The target was the bacterial ribonuclease VapC.

Target sequence: MMFLDTSGLLGILDRRQPGHRDAVTLFTAAPKGVTHSGVVFELVALAESRGLLRHAALDFVDGLHTNPSIEVIHIEEQAYREGLDLLRSHDDKAWSLCDAVSFELMRDRHLFEALTTDHHFEQAGFIRLLTP

Starting binder sequence: QKVYDSIDDFLYDLGYRLALEYAESKGGLEGIEAVTEKDFLKVMKKEGLSNNEHFAFVFLFKVFKYEYRRRAKQ

A model of the two together, with the target as the first chain:
């Protein structure tokens, strides 16, 4: 089981990404995946900024929600606050709020591997599955 | 027709390129419109596909088909 981060999902969605093949290979080999709504917000915004078609990105998001092997956790007030608290206690790190929410989710779910190119996951003690 | 040992080989060395060749053999834009998800999945090693494999391959085929339509309109 792996956590699905924004950069990892973009790697699947956008075949122009250098790690596209690796992202698809790792994702298709995984029995299950977990992500959250903060990642989905980032993914849609990032896909648009990269010139990808909106309906393709939205079709991808629909697939995330309908795939029985993927859980998309909707961030609610407690997860949001815990993410903010994590950032406050790590003011020496350049972590985003989305990163902080991801790290707390991974700890709560005992997830150790992330489909990501982001070295921040390594800083937080997780395994980064993709190279930049 | 080649025999492939892995989905990874099929995806990049065959599947995407075969989808293009299949569409062109069917007459360009009209050919691509005739290619169904079932036709595409026959080219992929479909037996025993996981949920993640099915999702990723069907999604990538949709993107390929859409990009092909855009180029044809230019």
């Amino acid at each position: 089981m792996m956590f699905l981060d924004t950069s990892g999902l973009l790697g699947i969605l956008d075949r122009r990404q250098p790690g596209h093949r690796d992202a698809v290979t790792l994702f298709t080999a995984a029995p299950k995946g977990v992500t959250h709504s903060g990642v989905v917000f980032e993914l849609v915004a990032l896909a648009e900024s990269r010139g990808l078609l909106r309906h393709a990105a939205l079709d991808f998001v629909d697939g995330l929600h309908t795939n029985p092997s993927i859980e998309v956790i909707h961030i609610e007030e407690q997860a949001y606050r815990e993410g903010l608290d994590l950032l406050r206690s790590h003011d020496d790190k350049a972590w985003s709020l989305c990163d902080a929410v991801s790290f707390e989710l991974m700890r709560d779910r005992h997830l150790f591997e992330a489909l990501t190119t982001d070295h921040h996951f390594e800083q937080a003690g997780f395994i980064r599955l993709l190279t930049p | 027709q080649k025999v492939y040992d892995s989905i990874d080989d099929f995806l990049y060395d065959l599947g995407y390129r075969l989808a293009l060749e299949y569409a062109e053999s069917k007459g360009g834009l009209e050919g691509i419109e005739a290619v169904t998800e079932k036709d595409f999945l026959k080219v992929m090693k479909k037996e025993g596909l996981s949920n993640n494999e099915h999702f990723a391959f069907v999604f990538l085929f949709k993107v390929f088909k859409y990009e092909y339509r855009r180029r044809a309109k230019q």

All structures and binding effects described here were computed, not measured.

## Variant 1

The starting binder, the first reference, received Asp8Glu, Tyr12Phe and Asn51Tyr. Asp8 had formed a salt bridge with target Arg21, Tyr12 had hydrogen-bonded to target His20, and Asn51 had touched target Pro68 and hydrogen-bonded to Ser69. Predicted affinity went down sharply, and no reliable pose emerged. Disrupted polar contacts were a plausible cause, but no single replacement could be blamed.

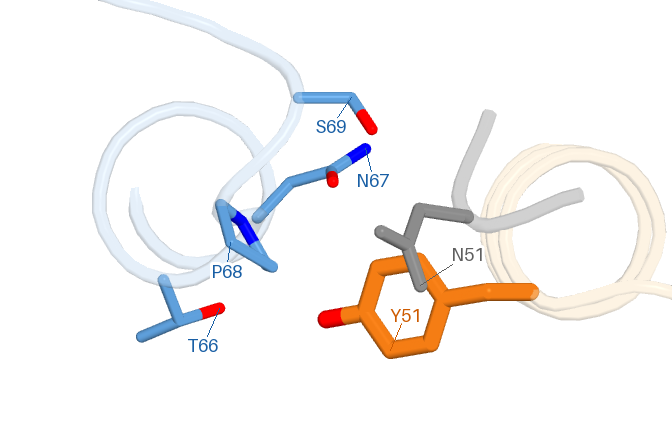
Asn51Tyr near target Asn67, Pro68 and Ser69, with the old side chain gray, the new one orange and target residues blue. Each close-up shows one of several predicted models, with close polar atoms joined by dashes; a bond that most other predictions lack is treated as absent in the text.

## Variant 2

Phe55Tyr, Ala56Gly and Phe57Trp altered the binder's fourth helix. Phe55 had nestled among target Phe27, Phe60, Gly63, Leu64 and Ile70, while Ala56 had touched target Phe27 and Phe57 had met Thr28. Modelled binding was greatly diminished, with no dependable placement. A hydroxyl in a greasy pocket, a helix-loosening glycine or a larger ring could each have contributed.

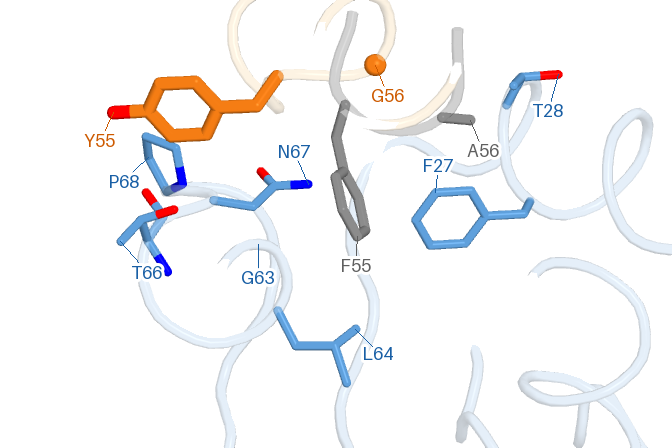
Phe55Tyr and Ala56Gly laid onto the reference pose, near target Phe27, Gly63 and Leu64.

## Variant 3

Phe57Trp was tested alone, enlarging the binder ring that had rested on target Thr28. It lowered predicted affinity and left the pose uncertain. The indole may have been too bulky here, though the milder drop suggested that it explained only part of the previous result.

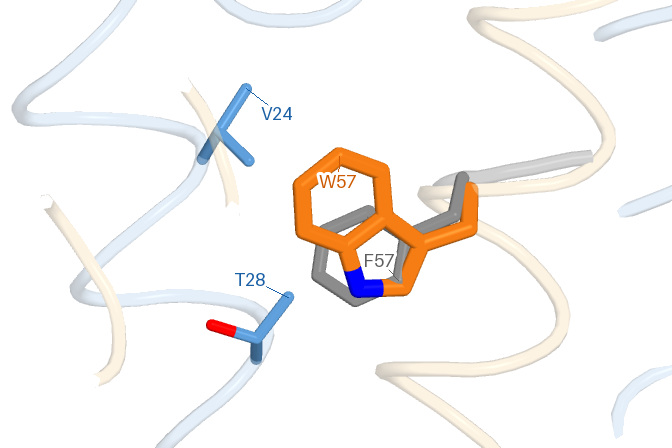
Phe57Trp beside target Val24 and Thr28.

## Variant 4

Glu53Pro replaced another binder residue lying against target Thr28, early in the fourth helix. When it was introduced, the predicted complex was much weaker and had no trustworthy geometry. Proline lacks a backbone NH and restricts the chain, so it may have disturbed this stretch of helix as well as removing the glutamate's packing.

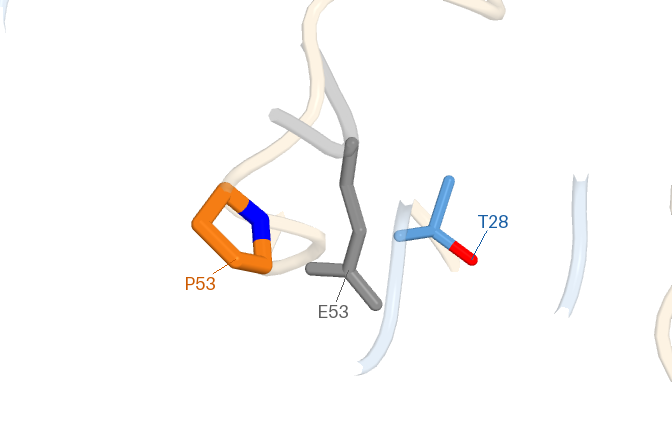
Glu53Pro laid onto the reference pose, beside target Thr28.

## Variant 5

Tyr16Trp changed a residue in the binder's first helix that had made no consistent target contact. The variant was predicted to perform on par with the reference and was not kept. Trp16 leaned on target Arg15, but binder Asp8 lost its salt bridge to target Arg21. The gain and loss may have cancelled, or neither mattered much.

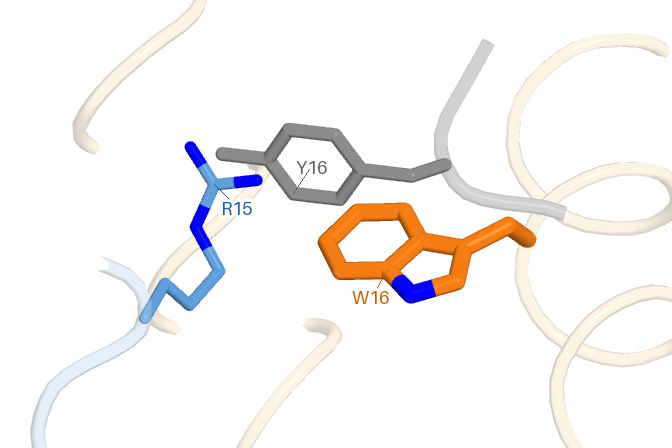
Tyr16Trp beside target Arg15.

## Variant 6

Asn52Arg, Glu53Tyr and Tyr66Lys came together. Binder Asn52 had lain against target Phe27 and hydrogen-bonded to Asn67 and the backbone of Phe27 and Ala30. Glu53 had met target Thr28, and Tyr66 had only grazed target Leu53 and His55. With these replacements, the binder was expected to bind far less avidly, and it could not be placed reliably. A long arginine would probably struggle to reproduce asparagine's short-range bonds, although its effect was not isolated.

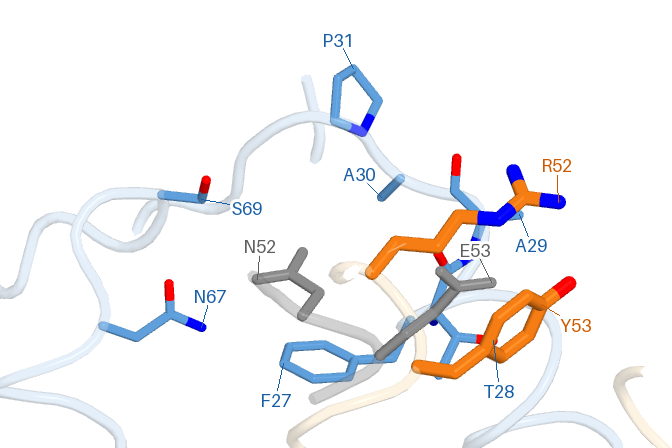
Asn52Arg and Glu53Tyr laid onto the reference pose, near target Phe27, Thr28, Ala30 and Asn67.

## Variant 7

The binder received Glu53Pro, Phe59Tyr and Tyr66His. Glu53 had touched target Thr28, Phe59 had rested on target Leu13 and Phe60, and Tyr66 had brushed target Leu53 and His55. Predicted affinity fell steeply, without a credible pose. The proline had done as much alone, so this result said little about the other replacements.

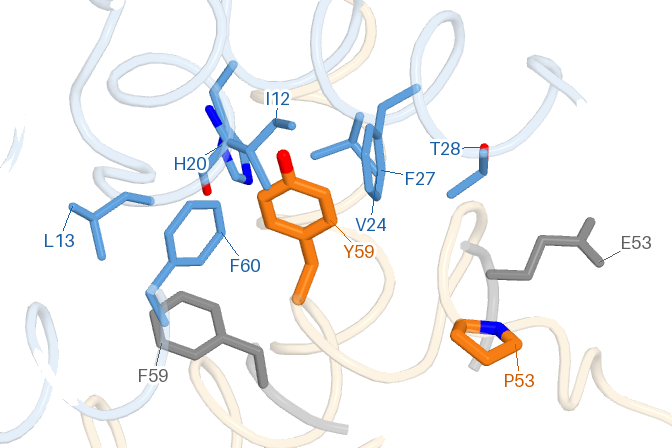
Phe59Tyr and Glu53Pro laid onto the reference pose, near target Leu13, Thr28 and Phe60.

## Variant 8

Asp8Asn and Glu67Leu removed binder charges that had paired with target Arg21 and Arg15, respectively, while Phe55Trp enlarged the ring in the pocket around target Phe27 and Leu64. Computed binding was severely diminished, and the pose was unresolved. Lost charge pairing, an overfilled pocket or both might have been responsible.

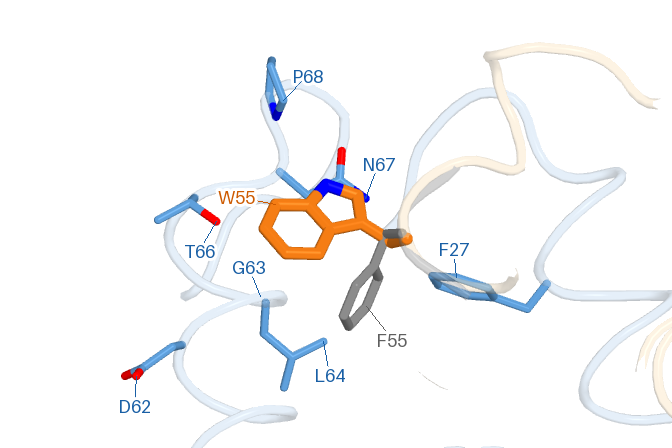
Phe55Trp laid onto the reference pose, near target Phe27, Gly63 and Leu64.

## Variant 9

Asn51Leu and Asn52Thr replaced the binder amides bonded to target Ser69, Asn67 and nearby backbone, and Phe55Val shrank the side chain between target Phe27 and Leu64. Together they lowered predicted affinity greatly, leaving no convincing pose. Leucine cannot hydrogen-bond through its side chain, threonine has less reach, and valine probably underfilled the pocket, but their shares could not be separated.

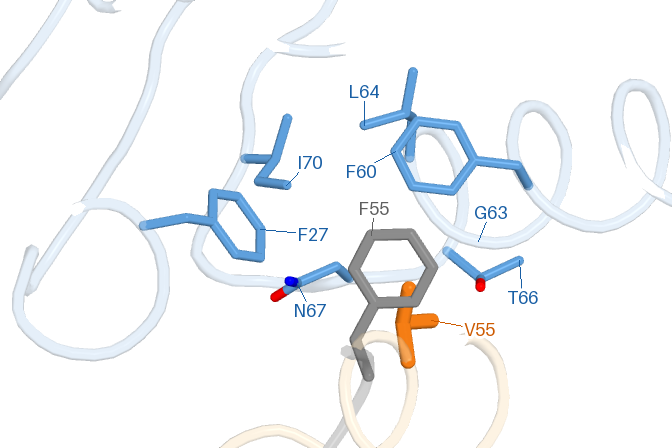
Phe55Val laid onto the reference pose, near target Phe27, Phe60, Leu64 and Ile70.

## Variant 10

Asp13Glu, Ala56Tyr and Phe59Tyr were combined. Binder Asp13 had no persistent target contact, Ala56 had touched target Phe27, and Phe59 had lain on target Leu13 and Phe60. When they were introduced, the predicted complex was much tighter, and this variant became the reference.

Binder Tyr56 reached target Ile12 and Val24 and hydrogen-bonded to His20. Tyr59 kept the old ring's packing, added target Ala56 and hydrogen-bonded to the backbone of target Leu13. Glu13 stayed out of contact. Elsewhere, binder Asp8 traded its salt bridge with target Arg21 for a hydrogen bond to His20, binder Lys62 met target Asp59, and binder Leu60 left target Val24. The tyrosines probably suited a surface where nonpolar patches adjoin polar groups, though neither could be credited individually.

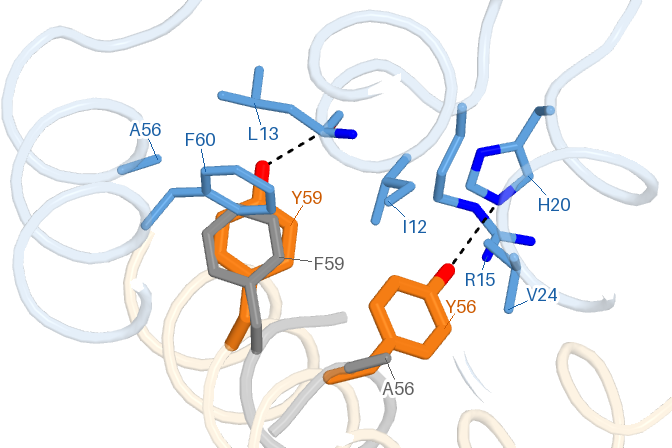
Phe59Tyr and Ala56Tyr among target Ile12, Leu13, His20, Val24 and Phe60.

## Variant 11

Ser6Ala removed a hydroxyl from the loop before the binder's first helix, where the serine had only skimmed target Arg21. The variant was predicted to perform far worse than the reference. Ala6 made no lasting contact, and so small a change at the interface did not explain the drop. Serine often caps the start of a helix, so the cost may have been structural.

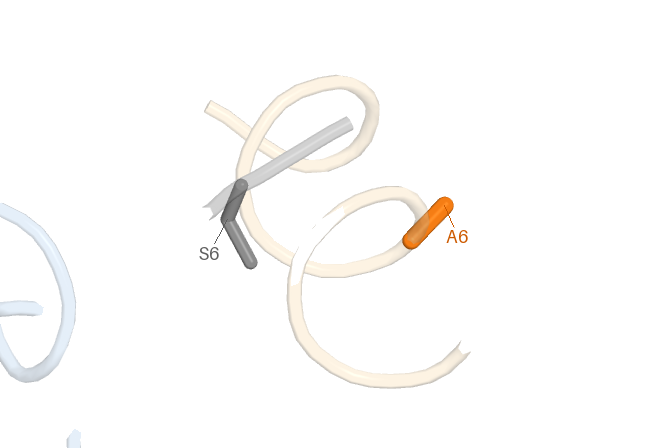
Ser6Ala with the old binder laid onto the new pose, and no target residue near enough to draw.

## Variant 12

Asn51Leu, Glu53Tyr and Phe55Ser were applied next. Binder Asn51 had contacted target Pro68 and Ser69, Glu53 had met Thr28, and Phe55 had sat among target Phe27, Phe60, Gly63 and Leu64. This binder was expected to hold the target far less avidly, and its placement was uncertain. A small polar serine seemed a poor match for the hydrophobic pocket, though the other replacements could also have mattered.

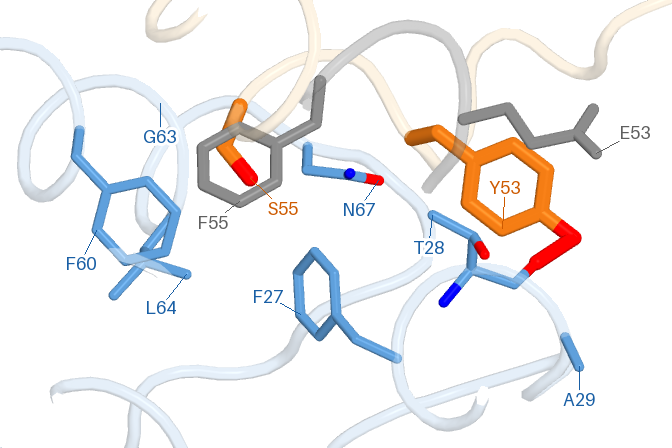
Phe55Ser and Glu53Tyr near target Phe27, Thr28, Phe60 and Leu64.

## Variant 13

The replacements were Ser6Asp, Asp8Phe and Tyr66Trp. In the reference, Ser6 had skimmed target Arg21, and Asp8 had paired with target Arg15, hydrogen-bonded to His20 and touched Val24. Tyr66 had rested on target His55 and Ala56 and hydrogen-bonded to Asp59. Predicted affinity dropped sharply.

Binder Asp6 made no stable contact, Phe8 kept only target Val24, and Trp66 lay on target Leu53 and His55 without the bond to Asp59. Giving up polar contacts for bulk was a likely cost, as was losing Ser6 again.

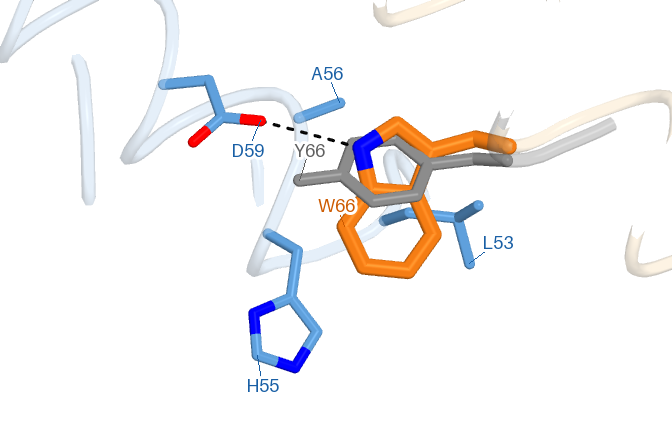
Tyr66Trp near target Leu53, His55, Ala56 and Asp59.

## Variant 14

Glu13Asp restored the starting residue at a binder position with no regular target contact. Modelled binding was enhanced, and the variant became the reference. Asp13 also stayed clear of the target, so contacts offered no explanation. The result suggested that the gain in variant 10 had come from one or both tyrosines.

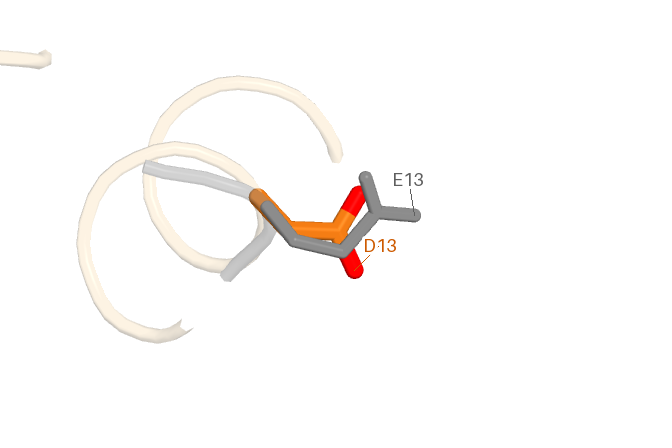
Glu13Asp, with no target residue close enough to show.

## Variant 15

Asn51Val replaced only the binder residue that had touched target Pro68 and hydrogen-bonded to Ser69. It lowered predicted affinity greatly, and no reliable pose remained. Valine cannot make that side-chain bond, and its branching may have fitted poorly at the start of the helix. Loss of the amide could also have contributed to the earlier tyrosine and leucine results here.

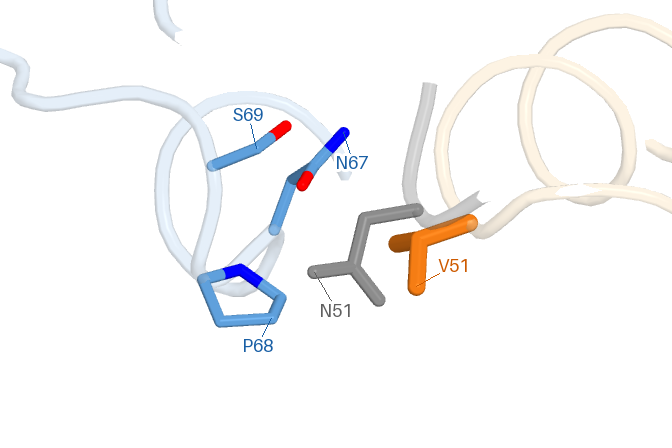
Asn51Val beside target Asn67, Pro68 and Ser69.

## Variant 16

Gly15Ala added a methyl group within the binder's first helix, where glycine had made no steady contact with the target. When it was introduced, the predicted complex was tighter, and this became the reference. Ala15 did not engage the target either. Alanine favors helices more than glycine does, so it may have steadied the binder's fold.

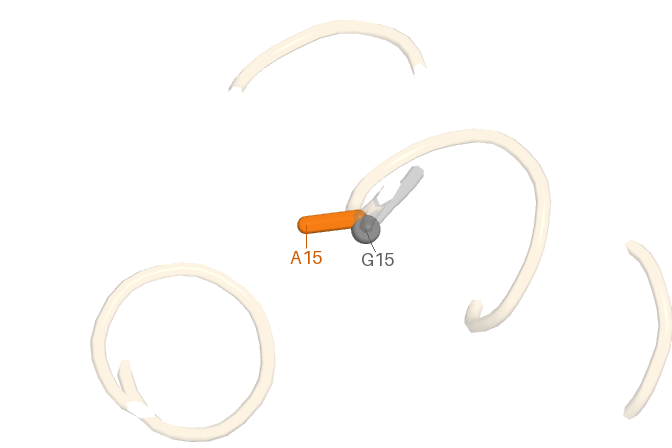
Gly15Ala, with no target residue within drawing range.

## Variant 17

Arg70Glu reversed a charge late in the binder's fourth helix, where the arginine had leaned on target Leu53. The variant was predicted to perform about as well as the reference and was not adopted. Glu70 lost the contact, which suggested that this peripheral packing contributed little.

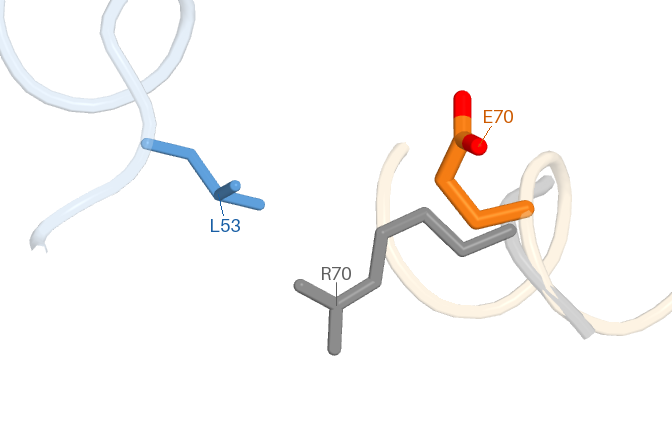
Arg70Glu near target Leu53.

## Variant 18

Leu18Phe and Ile32Leu changed binder residues without sustained target contacts. They came with Tyr56Leu, at a ring that had lain on target Ile12, His20 and Val24 and hydrogen-bonded to Arg15 and His20. The binder was expected to bind much as before, and the reference was retained.

Phe18 and Leu32 remained out of contact, while Leu56 touched target Ile12, Val24 and Phe27 without hydrogen bonds. Binder Ile7 gained target Thr28, and binder Tyr66 exchanged target Ala56 and Asp59 for Leu53. Hydrophobic filling at binder position 56 may have been enough, although the accompanying replacements could have masked a loss.

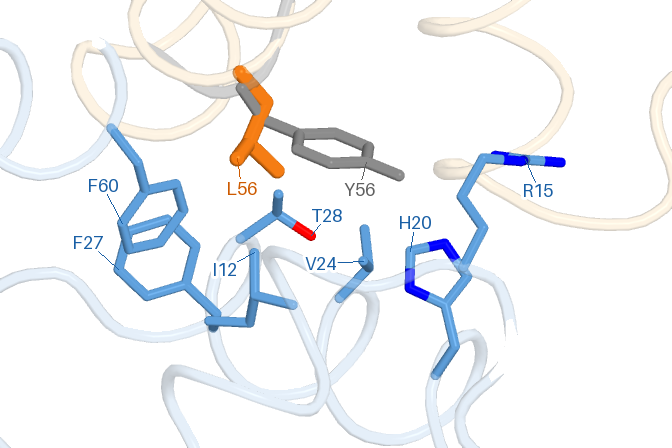
Tyr56Leu among target Ile12, Arg15, His20, Val24 and Phe27.

## Variant 19

Tyr56Ala returned this binder position to its starting residue, removing the ring that had engaged target Ile12, Arg15, His20 and Val24. Predicted affinity went down steeply. Ala56 reached only target Phe27, and the pose shifted. Binder Phe57 gained target Thr28 and Leu60 gained target Arg15 and Val24, while binder Ile7 lost target Thr25 and Asp8 lost His20. Read alongside the leucine result, this pointed to side-chain bulk as the likely need here.

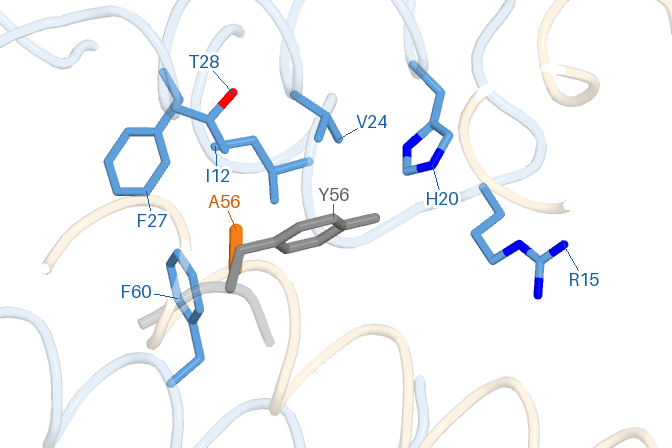
Tyr56Ala among target Ile12, His20, Val24 and Phe27.

## Final design

The best design was variant 16, which differed from the start by Gly15Ala, Ala56Tyr and Phe59Tyr. It was predicted to bind far better than the starting binder, with a confidently modelled interface.

Final binder sequence: QKVYDSIDDFLYDLAYRLALEYAESKGGLEGIEAVTEKDFLKVMKKEGLSNNEHFYFVYLFKVFKYEYRRRAKQ

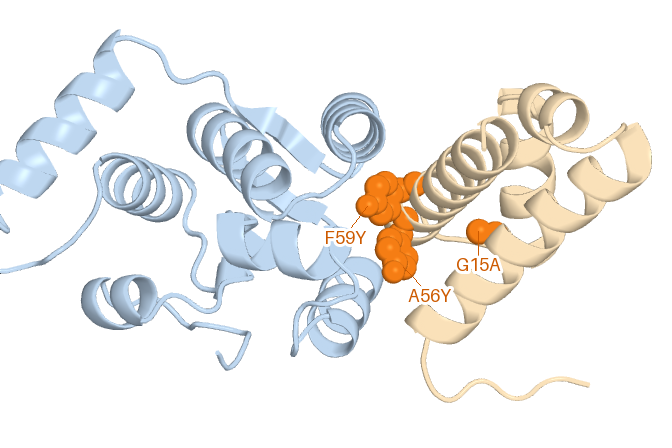
The final complex, with the target pale blue, the binder pale orange and side chains that differ from the start as orange spheres.

## What the target wanted

The predictions favored a hydrophobic center on the binder's fourth helix. Position 56 needed a substantial side chain against target Ile12 and Val24: tyrosine served, leucine appeared tolerable, and alanine fell far short. Binder Tyr59 combined packing with a bond to the target Leu13 backbone, though its benefit was never isolated. Binder Phe55 filled the pocket around target Phe27, Phe60 and Leu64, and every variant that changed it fared poorly, always alongside other replacements.

Around that center, the predictions favored short polar side chains. Binder Asn51, bonded to target Ser69, had direct support. The evidence came only from combined replacements for binder Asn52, bonded to target Asn67 and nearby backbone, and for binder Asp8, facing target Arg15 and His20. Binder Ser6, which hydrogen-bonded to target Arg21 in the final model, was worth keeping, as were Asp13 and Ala15 outside the interface.

In the binder, the predictions argued against alanine at 6 or 56, valine at 51, proline at 53 and tryptophan at 57. Changes at peripheral positions 16 and 70 made little computed difference.